# Nanobody substitutions against a Rieske (2Fe-2S) protein from Actinomycetota

Target sequence: MRVSIGSLDDVPADHCVAVADGAAVAVRVDDGVVAFPNRCLHVGGALAGGRVWDGGLTCPNHFWRYRLSDGSHLGGSGSLPSYPTEVTATGEVYVELPDPQRQLSMRERLLAHAREWERGGRG

Starting nanobody, numbered sequentially like the target: QVQLVESGGGLVQAGGSLRLSCAASGFTVSSNAMYWYRQAPGKEREWVAAISVIGNITEYADSVKGRFTISRDNAKNTVYLQMNSLKPEDTAVYYCYVYVYRQYWGQGTQVTVSA

Modelled complex:
Amino acid sequence: MRVSIGSLDDVPADHCVAVADGAAVAVRVDDGVVAFPNRCLHVGGALAGGRVWDGGLTCPNHFWRYRLSDGSHLGGSGSLPSYPTEVTATGEVYVELPDPQRQLSMRERLLAHAREWERGGRG
Amino acid sequence: QVQLVESGGGLVQAGGSLRLSCAASGFTVSSNAMYWYRQAPGKEREWVAAISVIGNITEYADSVKGRFTISRDNAKNTVYLQMNSLKPEDTAVYYCYVYVYRQYWGQGTQVTVSA
């Protein structure tokens, strides 16, 4: 689903911010935005507020770093998936997130419950 | 409401030491990465030190490694910056910083290191 995260001018370049009710983090890179899930690969902690420097995002939990260009973990293996982003002609920023309802096939609806909610529009 | 109040700055001779404190309220320092930044006159604000949410992992700017130590006291909800072997180049306003749901800065404490 396509989610507005506000103006490009409000997306910082030196740290990532939580967007989409905490589902993602965003950081400005030049005239664009890079977006990732708000969940570190290490222990699943939030990435929001992590410092961004030298082309990498540092998770605040244990200081794991991820390359902005492709999400790869710089100290080992694995990578964060990137969410597609769009900056409109007027500077409004959108992030494409997985649709919770579209993600939920018959079986998958049962798995999305540790935090609470699904089916679209339900939880 | 999230608030950060720095203290402990002052005038000190080169080679001396100071300990800065950052008293936090409205959140817990134990659950957040905490940071020190500084800004010298006419320069951009720069990162100095960080302490991680988990494991008390610390990182430092190259210019202060081996001289400065960040720590926290969770019972007092306070973060510290111990500054040893101070140099005139360390003269700056020092800021405590946290991101909770947005960034928060303290008002800063002046450190002046005389030759």

All structures and changes in binding described here were computed, not measured, and reflect how a structure prediction model judged each variant's interface.

## Design 1: Tyr35Asn and Ser52Leu

In the starting nanobody, the initial running best, Tyr35 in CDR1 lay against the target's Arg51, and Ser52 in CDR2 against its Phe63. The model found the variant much less likely to bind and could not place it reliably. Asparagine may have been too short to reach Arg51, or leucine too bulky beside Phe63.

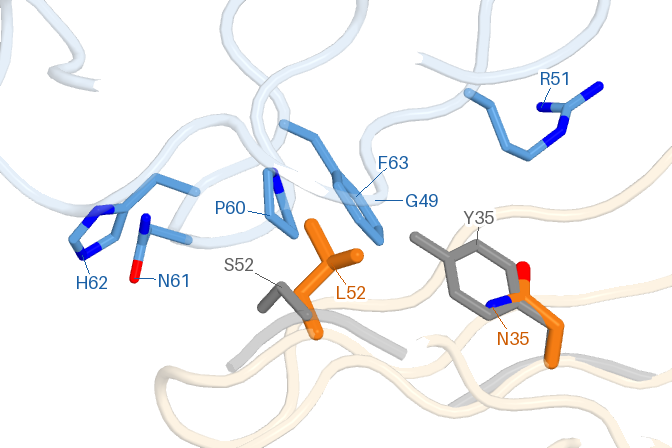
Ser52Leu and Tyr35Asn overlaid on the earlier pose near target Arg51 and Phe63, with old side chains gray, new ones orange and target residues blue. In every panel, a dashed line is a polar contact in that particular model; only those that persist from model to model count as bonds in the text.

## Design 2: Ala50Phe and Ile54Ser

Both positions lie in CDR2. Ala50 touched the target's Phe63, while Ile54 rested on its Asn61 and His62 and shared a backbone hydrogen bond with Asn61. Binding became far less likely, by the model, and no dependable pose emerged. A phenyl ring may not have fitted where a methyl group had sat, and serine offered little nonpolar surface to replace isoleucine's.

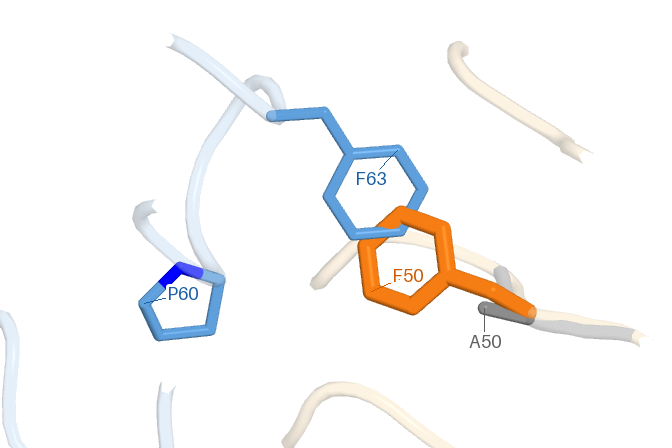
Ala50Phe overlaid on the earlier pose, with target Pro60 and Phe63.

## Design 3: Ser52Ile and Ile57Met

Ser52 and Ile57 of CDR2 both met the target's Phe63, and Ile57 also reached its His62. This design was much less likely to bind, by the model, which left its position uncertain. A second larger residue at 52 had now accompanied a steep decline, suggesting limited room there, although methionine could also have contributed.

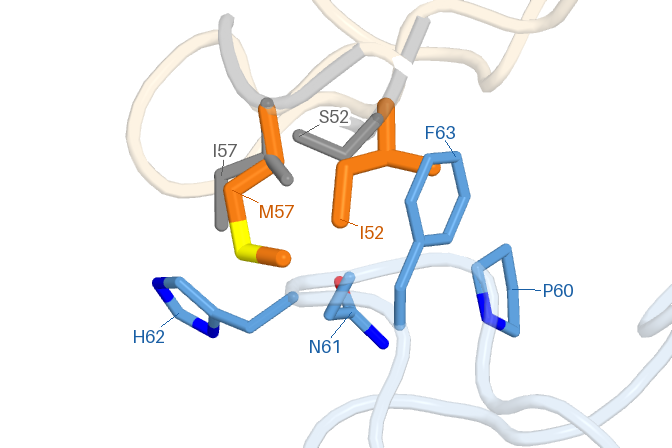
Ser52Ile and Ile57Met overlaid on the earlier pose, with target Pro60 through Phe63.

## Design 4: Val53Leu and Ile57Pro

Val53 in CDR2 nestled against Pro60 and Asn61 in a target loop, and its backbone hydrogen-bonded to that of Pro60. Ile57 covered the neighboring His62 and Phe63. The model rated the variant less likely to bind than the running best.

Pro57 retained both of isoleucine's partners. Leu53 kept the backbone bond and the Asn61 contact but no longer packed against Pro60, and the binder's unchanged Ile54 lost both its packing and its hydrogen bond with Asn61. The substitutions seem to have disturbed the alignment of CDR2 with the target loop.

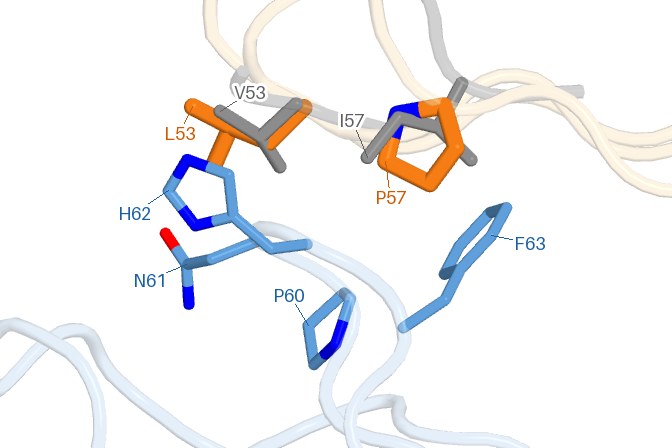
Val53Leu and Ile57Pro beside target Pro60 through Phe63.

## Design 5: Ile54Glu and Tyr97Phe

Ile54 leaned on the target's Asn61 and His62, whereas Tyr97 in CDR3 only grazed its His15. The predicted likelihood of binding fell sharply, and the model settled on no clear arrangement. Putting a charge in place of nonpolar packing at 54 seems the likelier cause, since partly burying a carboxylate is costly, but the loss of the tyrosine hydroxyl was not tested separately.

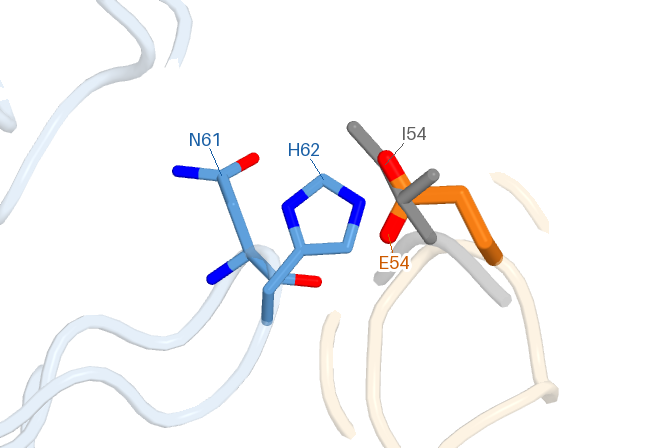
Ile54Glu overlaid on the earlier pose, with target Asn61 and His62.

## Design 6: Ala50Val and Val53Ser

The binder's Ala50 sat against the target's Phe63, and Val53 against its Pro60 and Asn61. By the model, this pair made binding much less likely, with no trustworthy pose to inspect. Valine's branched side chain may have crowded Phe63, echoing the enlargement of position 50 in design 2. Serine's share in the result remained unknown.

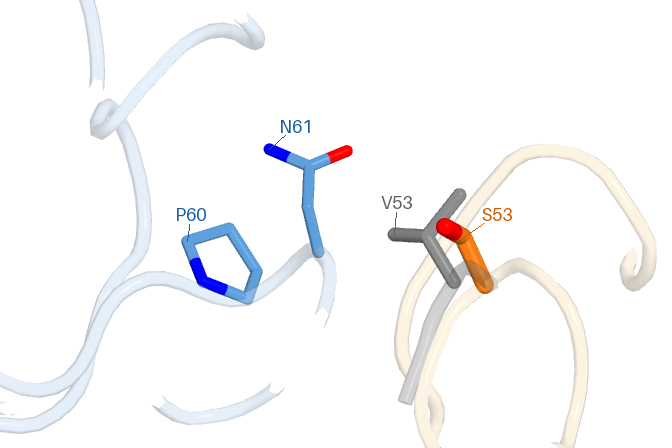
Val53Ser overlaid on the earlier pose, with target Pro60 and Asn61.

## Design 7: Ile51Asn and Ile54Val

Ile51 in CDR2 made only glancing contact with the target's Phe63, while Ile54 packed against its Asn61 and His62. The resulting design was less likely to bind, according to the model.

Asn51 remained at the margin of the interface. Val54 preserved the backbone bond and the His62 contact but, being one carbon smaller, stopped packing against Asn61. That loss may have mattered, as may a polar residue at 51, a position that usually faces a nanobody's core.

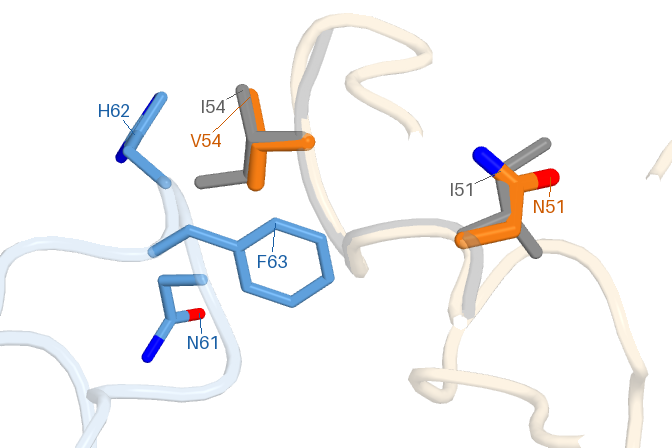
Ile54Val and Ile51Asn beside target Asn61, His62 and Phe63.

## Design 8: Tyr35Gly and Val53Thr

Tyr35 supplied a ring against the target's Arg51, and Val53 adjoined its Pro60 and Asn61. The model judged binding far less likely and offered no credible complex. Threonine closely matches valine in shape, whereas glycine removes a side chain altogether. Suspicion therefore fell mainly on the loss of tyrosine, whose ring suits arginine's flat, charged end.

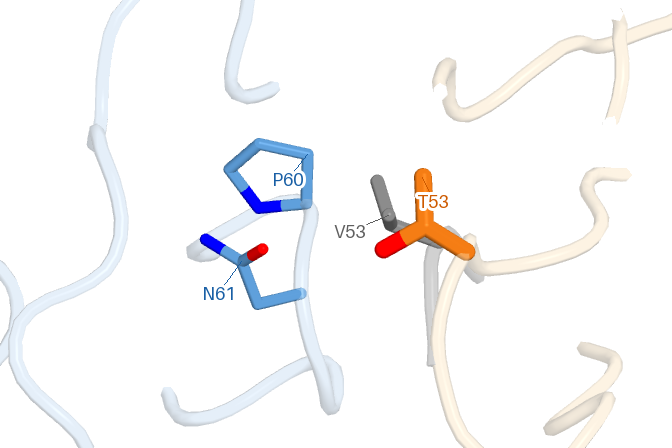
Val53Thr overlaid on the earlier pose, with target Pro60 and Asn61.

## Design 9: Ala50Val and Val53Tyr

Ala50, next to the target's Phe63, again became valine, while Val53, next to its Pro60 and Asn61, became aromatic. This variant was much less likely to bind, by the model, and its placement was unresolved. Ala50Val had now fared poorly with both a small and a large residue at 53, making crowding at 50 the simplest explanation, though not a proven one.

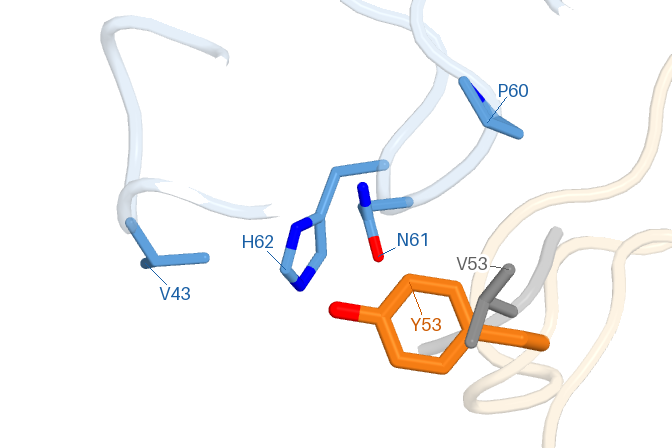
Val53Tyr overlaid on the earlier pose, with target Val43, Pro60, Asn61 and His62.

## Design 10: Val53Arg and Ile57Pro

Val53 and Ile57 together spanned the target's Pro60 through Phe63. The model found the variant about as likely to bind as the running best, which stayed in place.

Arg53 kept the backbone bond to Pro60 and both packed against and hydrogen-bonded to Asn61. The binder's Ser52 gained a hydrogen bond to the Asn61 backbone, and Pro57 still met His62 and Phe63. Because design 4 differed only at 53, arginine evidently suited this background better than leucine, perhaps because its flexible, polar side chain could engage Asn61 without dislodging Ile54.

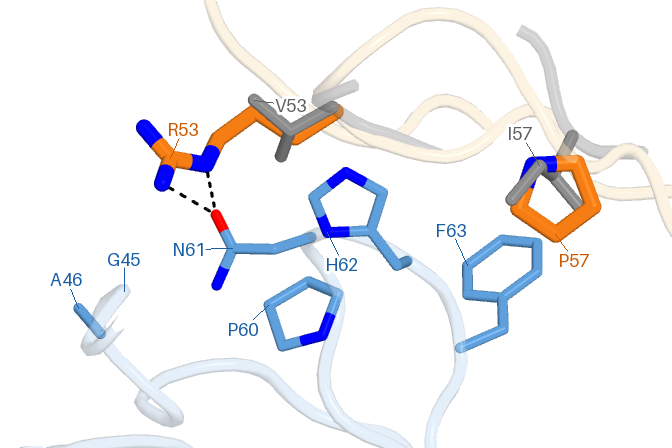
Val53Arg and Ile57Pro beside target Gly45, Ala46 and Pro60 through Phe63.

## Design 11: Val53Phe and Ile54Leu

These adjacent CDR2 residues made the backbone bonds to the target's Pro60 and Asn61, and their side chains covered Pro60 through His62. Replacing both left the nanobody far less likely to bind, by the model, and without a convincing pose. A rigid ring at 53 or altered branching at 54 may have hindered the close approach those bonds require.

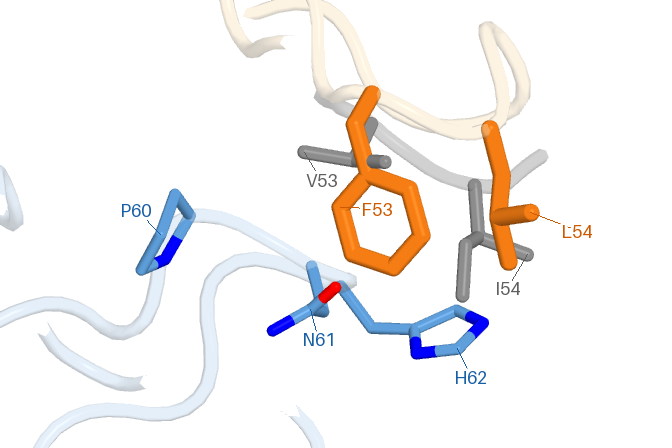
Val53Phe and Ile54Leu overlaid on the earlier pose, with target Pro60, Asn61 and His62.

## Design 12: Ile51Leu and Val53Ala

Ile51 brushed the target's Phe63, and Val53 packed against its Pro60 and Asn61. The model rated this design more likely to bind, and it became the running best, carrying both substitutions forward.

Leu51 stayed peripheral, while Ala53 gave up valine's packing and kept only the backbone bond to Pro60. The contacts therefore did not explain the gain. A smaller side chain may have let the backbones meet more comfortably, or leucine may have helped seat CDR2.

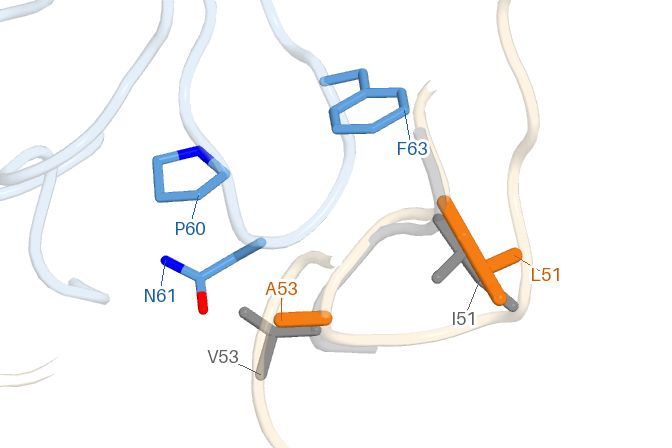
Val53Ala and Ile51Leu beside target Pro60, Asn61 and Phe63.

## Design 13: Ile54His and Tyr99Val

Ile54 lay against the target's Asn61 and His62. Tyr99 in CDR3 reached across a separate target patch, touching His15, Val17, Ala48 and Gly49 and hydrogen-bonding to the backbone of Ala18. Compared with the new running best, the variant was much less likely to bind, by the model.

His54 maintained all of isoleucine's contacts, but Val99 kept only His15 and Gly49. This pointed toward position 99, where valine had neither the reach to cover Val17 and Ala48 nor a hydroxyl to bond with Ala18.

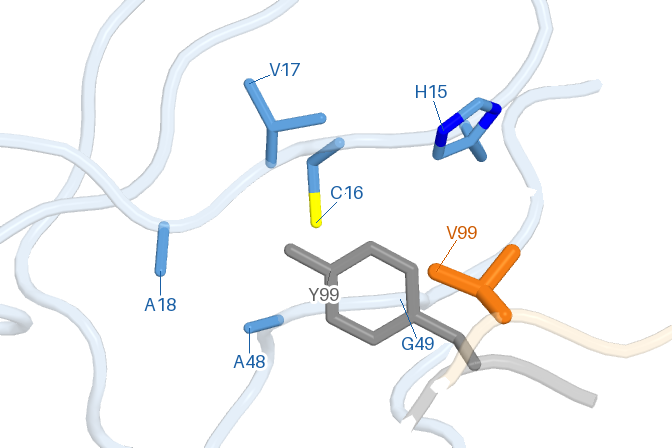
Tyr99Val beside target His15 through Ala18, Ala48 and Gly49.

## Design 14: Leu51Ile and Ile57Lys

Leu51, just touching the target's Phe63, reverted to isoleucine, while Ile57, against its His62 and Phe63, became lysine. The modelled likelihood of binding was essentially unchanged, and neither substitution was kept.

Ile51 again made marginal contact. Lys57 lost His62 but still met Phe63, plausibly through the hydrocarbon part of its side chain. Unless the two effects cancelled, this suggested that design 12 owed more to Ala53 than to Leu51.

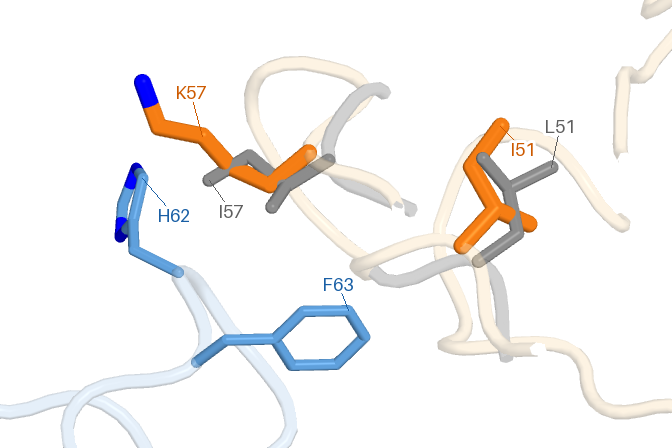
Ile57Lys and Leu51Ile beside target His62 and Phe63.

## Design 15: Tyr97Gln and Gln103Leu

In the running best, Tyr97 and Gln103 of CDR3 each only skimmed the target's His15. With both replaced, the nanobody was more likely to bind, by the model, and this design took over as the running best.

Gln97 made no persistent target contact, whereas Leu103 packed against His15. A nonpolar side chain lying on the histidine ring offered a plausible reason for the gain, although removing the bulky Tyr97 may also have helped.

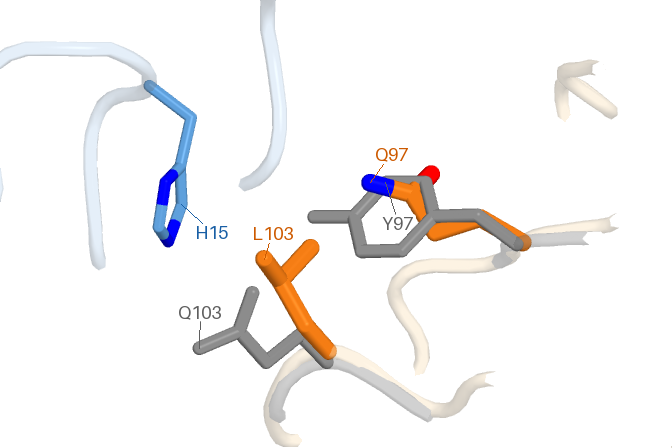
Gln103Leu and Tyr97Gln beside target His15.

## Design 16: Ser52Lys and Leu103Tyr

Ser52 adjoined the target's Phe63, and the newly introduced Leu103 rested on its His15. The model considered this variant far less likely to bind and could not locate it dependably on the target. Lysine, like leucine and isoleucine before it, may have overfilled position 52, though tyrosine might also have fitted poorly at 103.

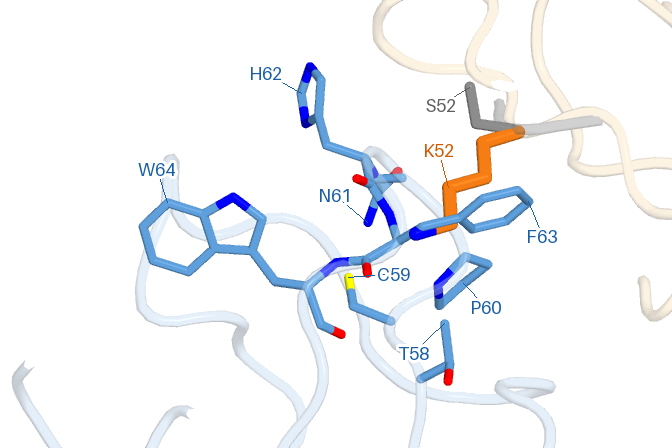
Ser52Lys overlaid on the earlier pose, with target Thr58 through Trp64.

## Design 17: Ile54Phe and Glu59Arg

Ile54 contacted the target's Asn61 and His62, and Glu59, also in CDR2, lay against its Phe63. By the model, binding was about as likely as before, so the running best stood.

Phe54 preserved the backbone bond and both packing partners, and Arg59 still met Phe63 despite the reversed charge. Elsewhere, the binder's Gln97 gained a hydrogen bond to the target's Arg51, while its framework residue Trp47 lost contact with that arginine. These changes may have offset each other.

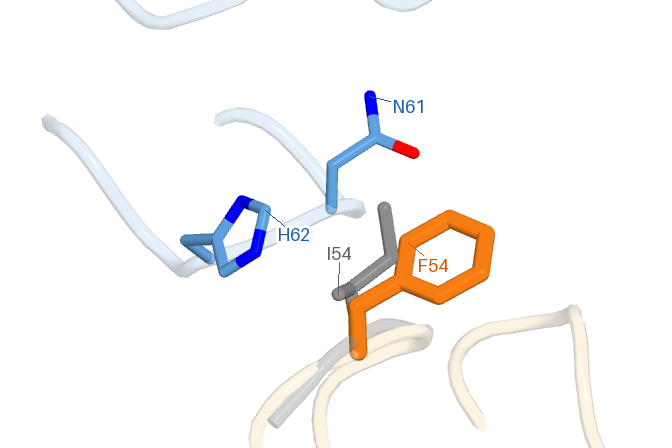
Ile54Phe beside target Asn61 and His62.

## The resulting nanobody

Design 15 was the overall best, carrying Ile51Leu, Val53Ala, Tyr97Gln and Gln103Leu. It had a confidently predicted interface and was more likely to bind than the starting nanobody, by the model.

Final sequence: QVQLVESGGGLVQAGGSLRLSCAASGFTVSSNAMYWYRQAPGKEREWVAALSAIGNITEYADSVKGRFTISRDNAKNTVYLQMNSLKPEDTAVYYCQVYVYRLYWGQGTQVTVSA

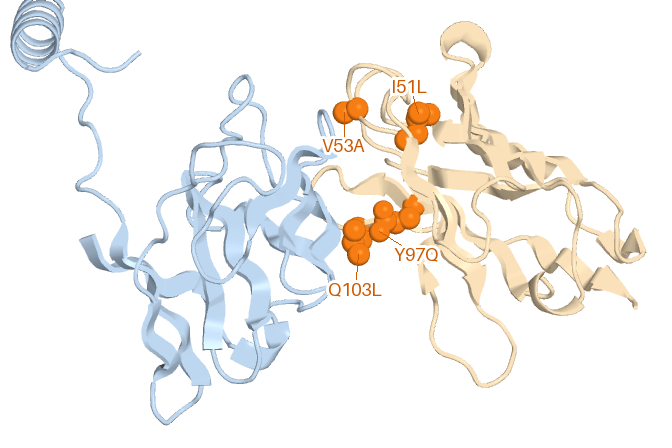
The final complex, with the target pale blue, the binder pale orange and side chains that differ from the start shown as orange spheres.

## What the target wants from a binder

The predictions favored a CDR2 that paired its backbone at 53 and 54 with the target's Pro60 and Asn61. Alanine sufficed at 53, and arginine was tolerated alongside Pro57. Position 54 appeared to want a nonpolar side chain covering both Asn61 and His62, such as isoleucine or phenylalanine, although the design containing leucine fared poorly.

Around the target's Phe63, the predictions favored keeping the binder's Ala50 and Ser52 small, while positions 57 and 59 accepted more varied chemistry. The best design also kept Ala33 against the target's Pro60, and Tyr35 and Trp47 against its Arg51. In CDR3, the model favored Tyr99, with its broad packing and hydrogen bond to the target's Ala18, and Leu103 against His15 in combination with Gln97.

The changes to avoid, by these predictions, were enlarging 50 or 52, shrinking Tyr35 or Tyr99, placing an aromatic ring at 53, and putting a small or acidic residue at 54. Because every substitution was made as part of a pair, these preferences remain inferences about individual positions.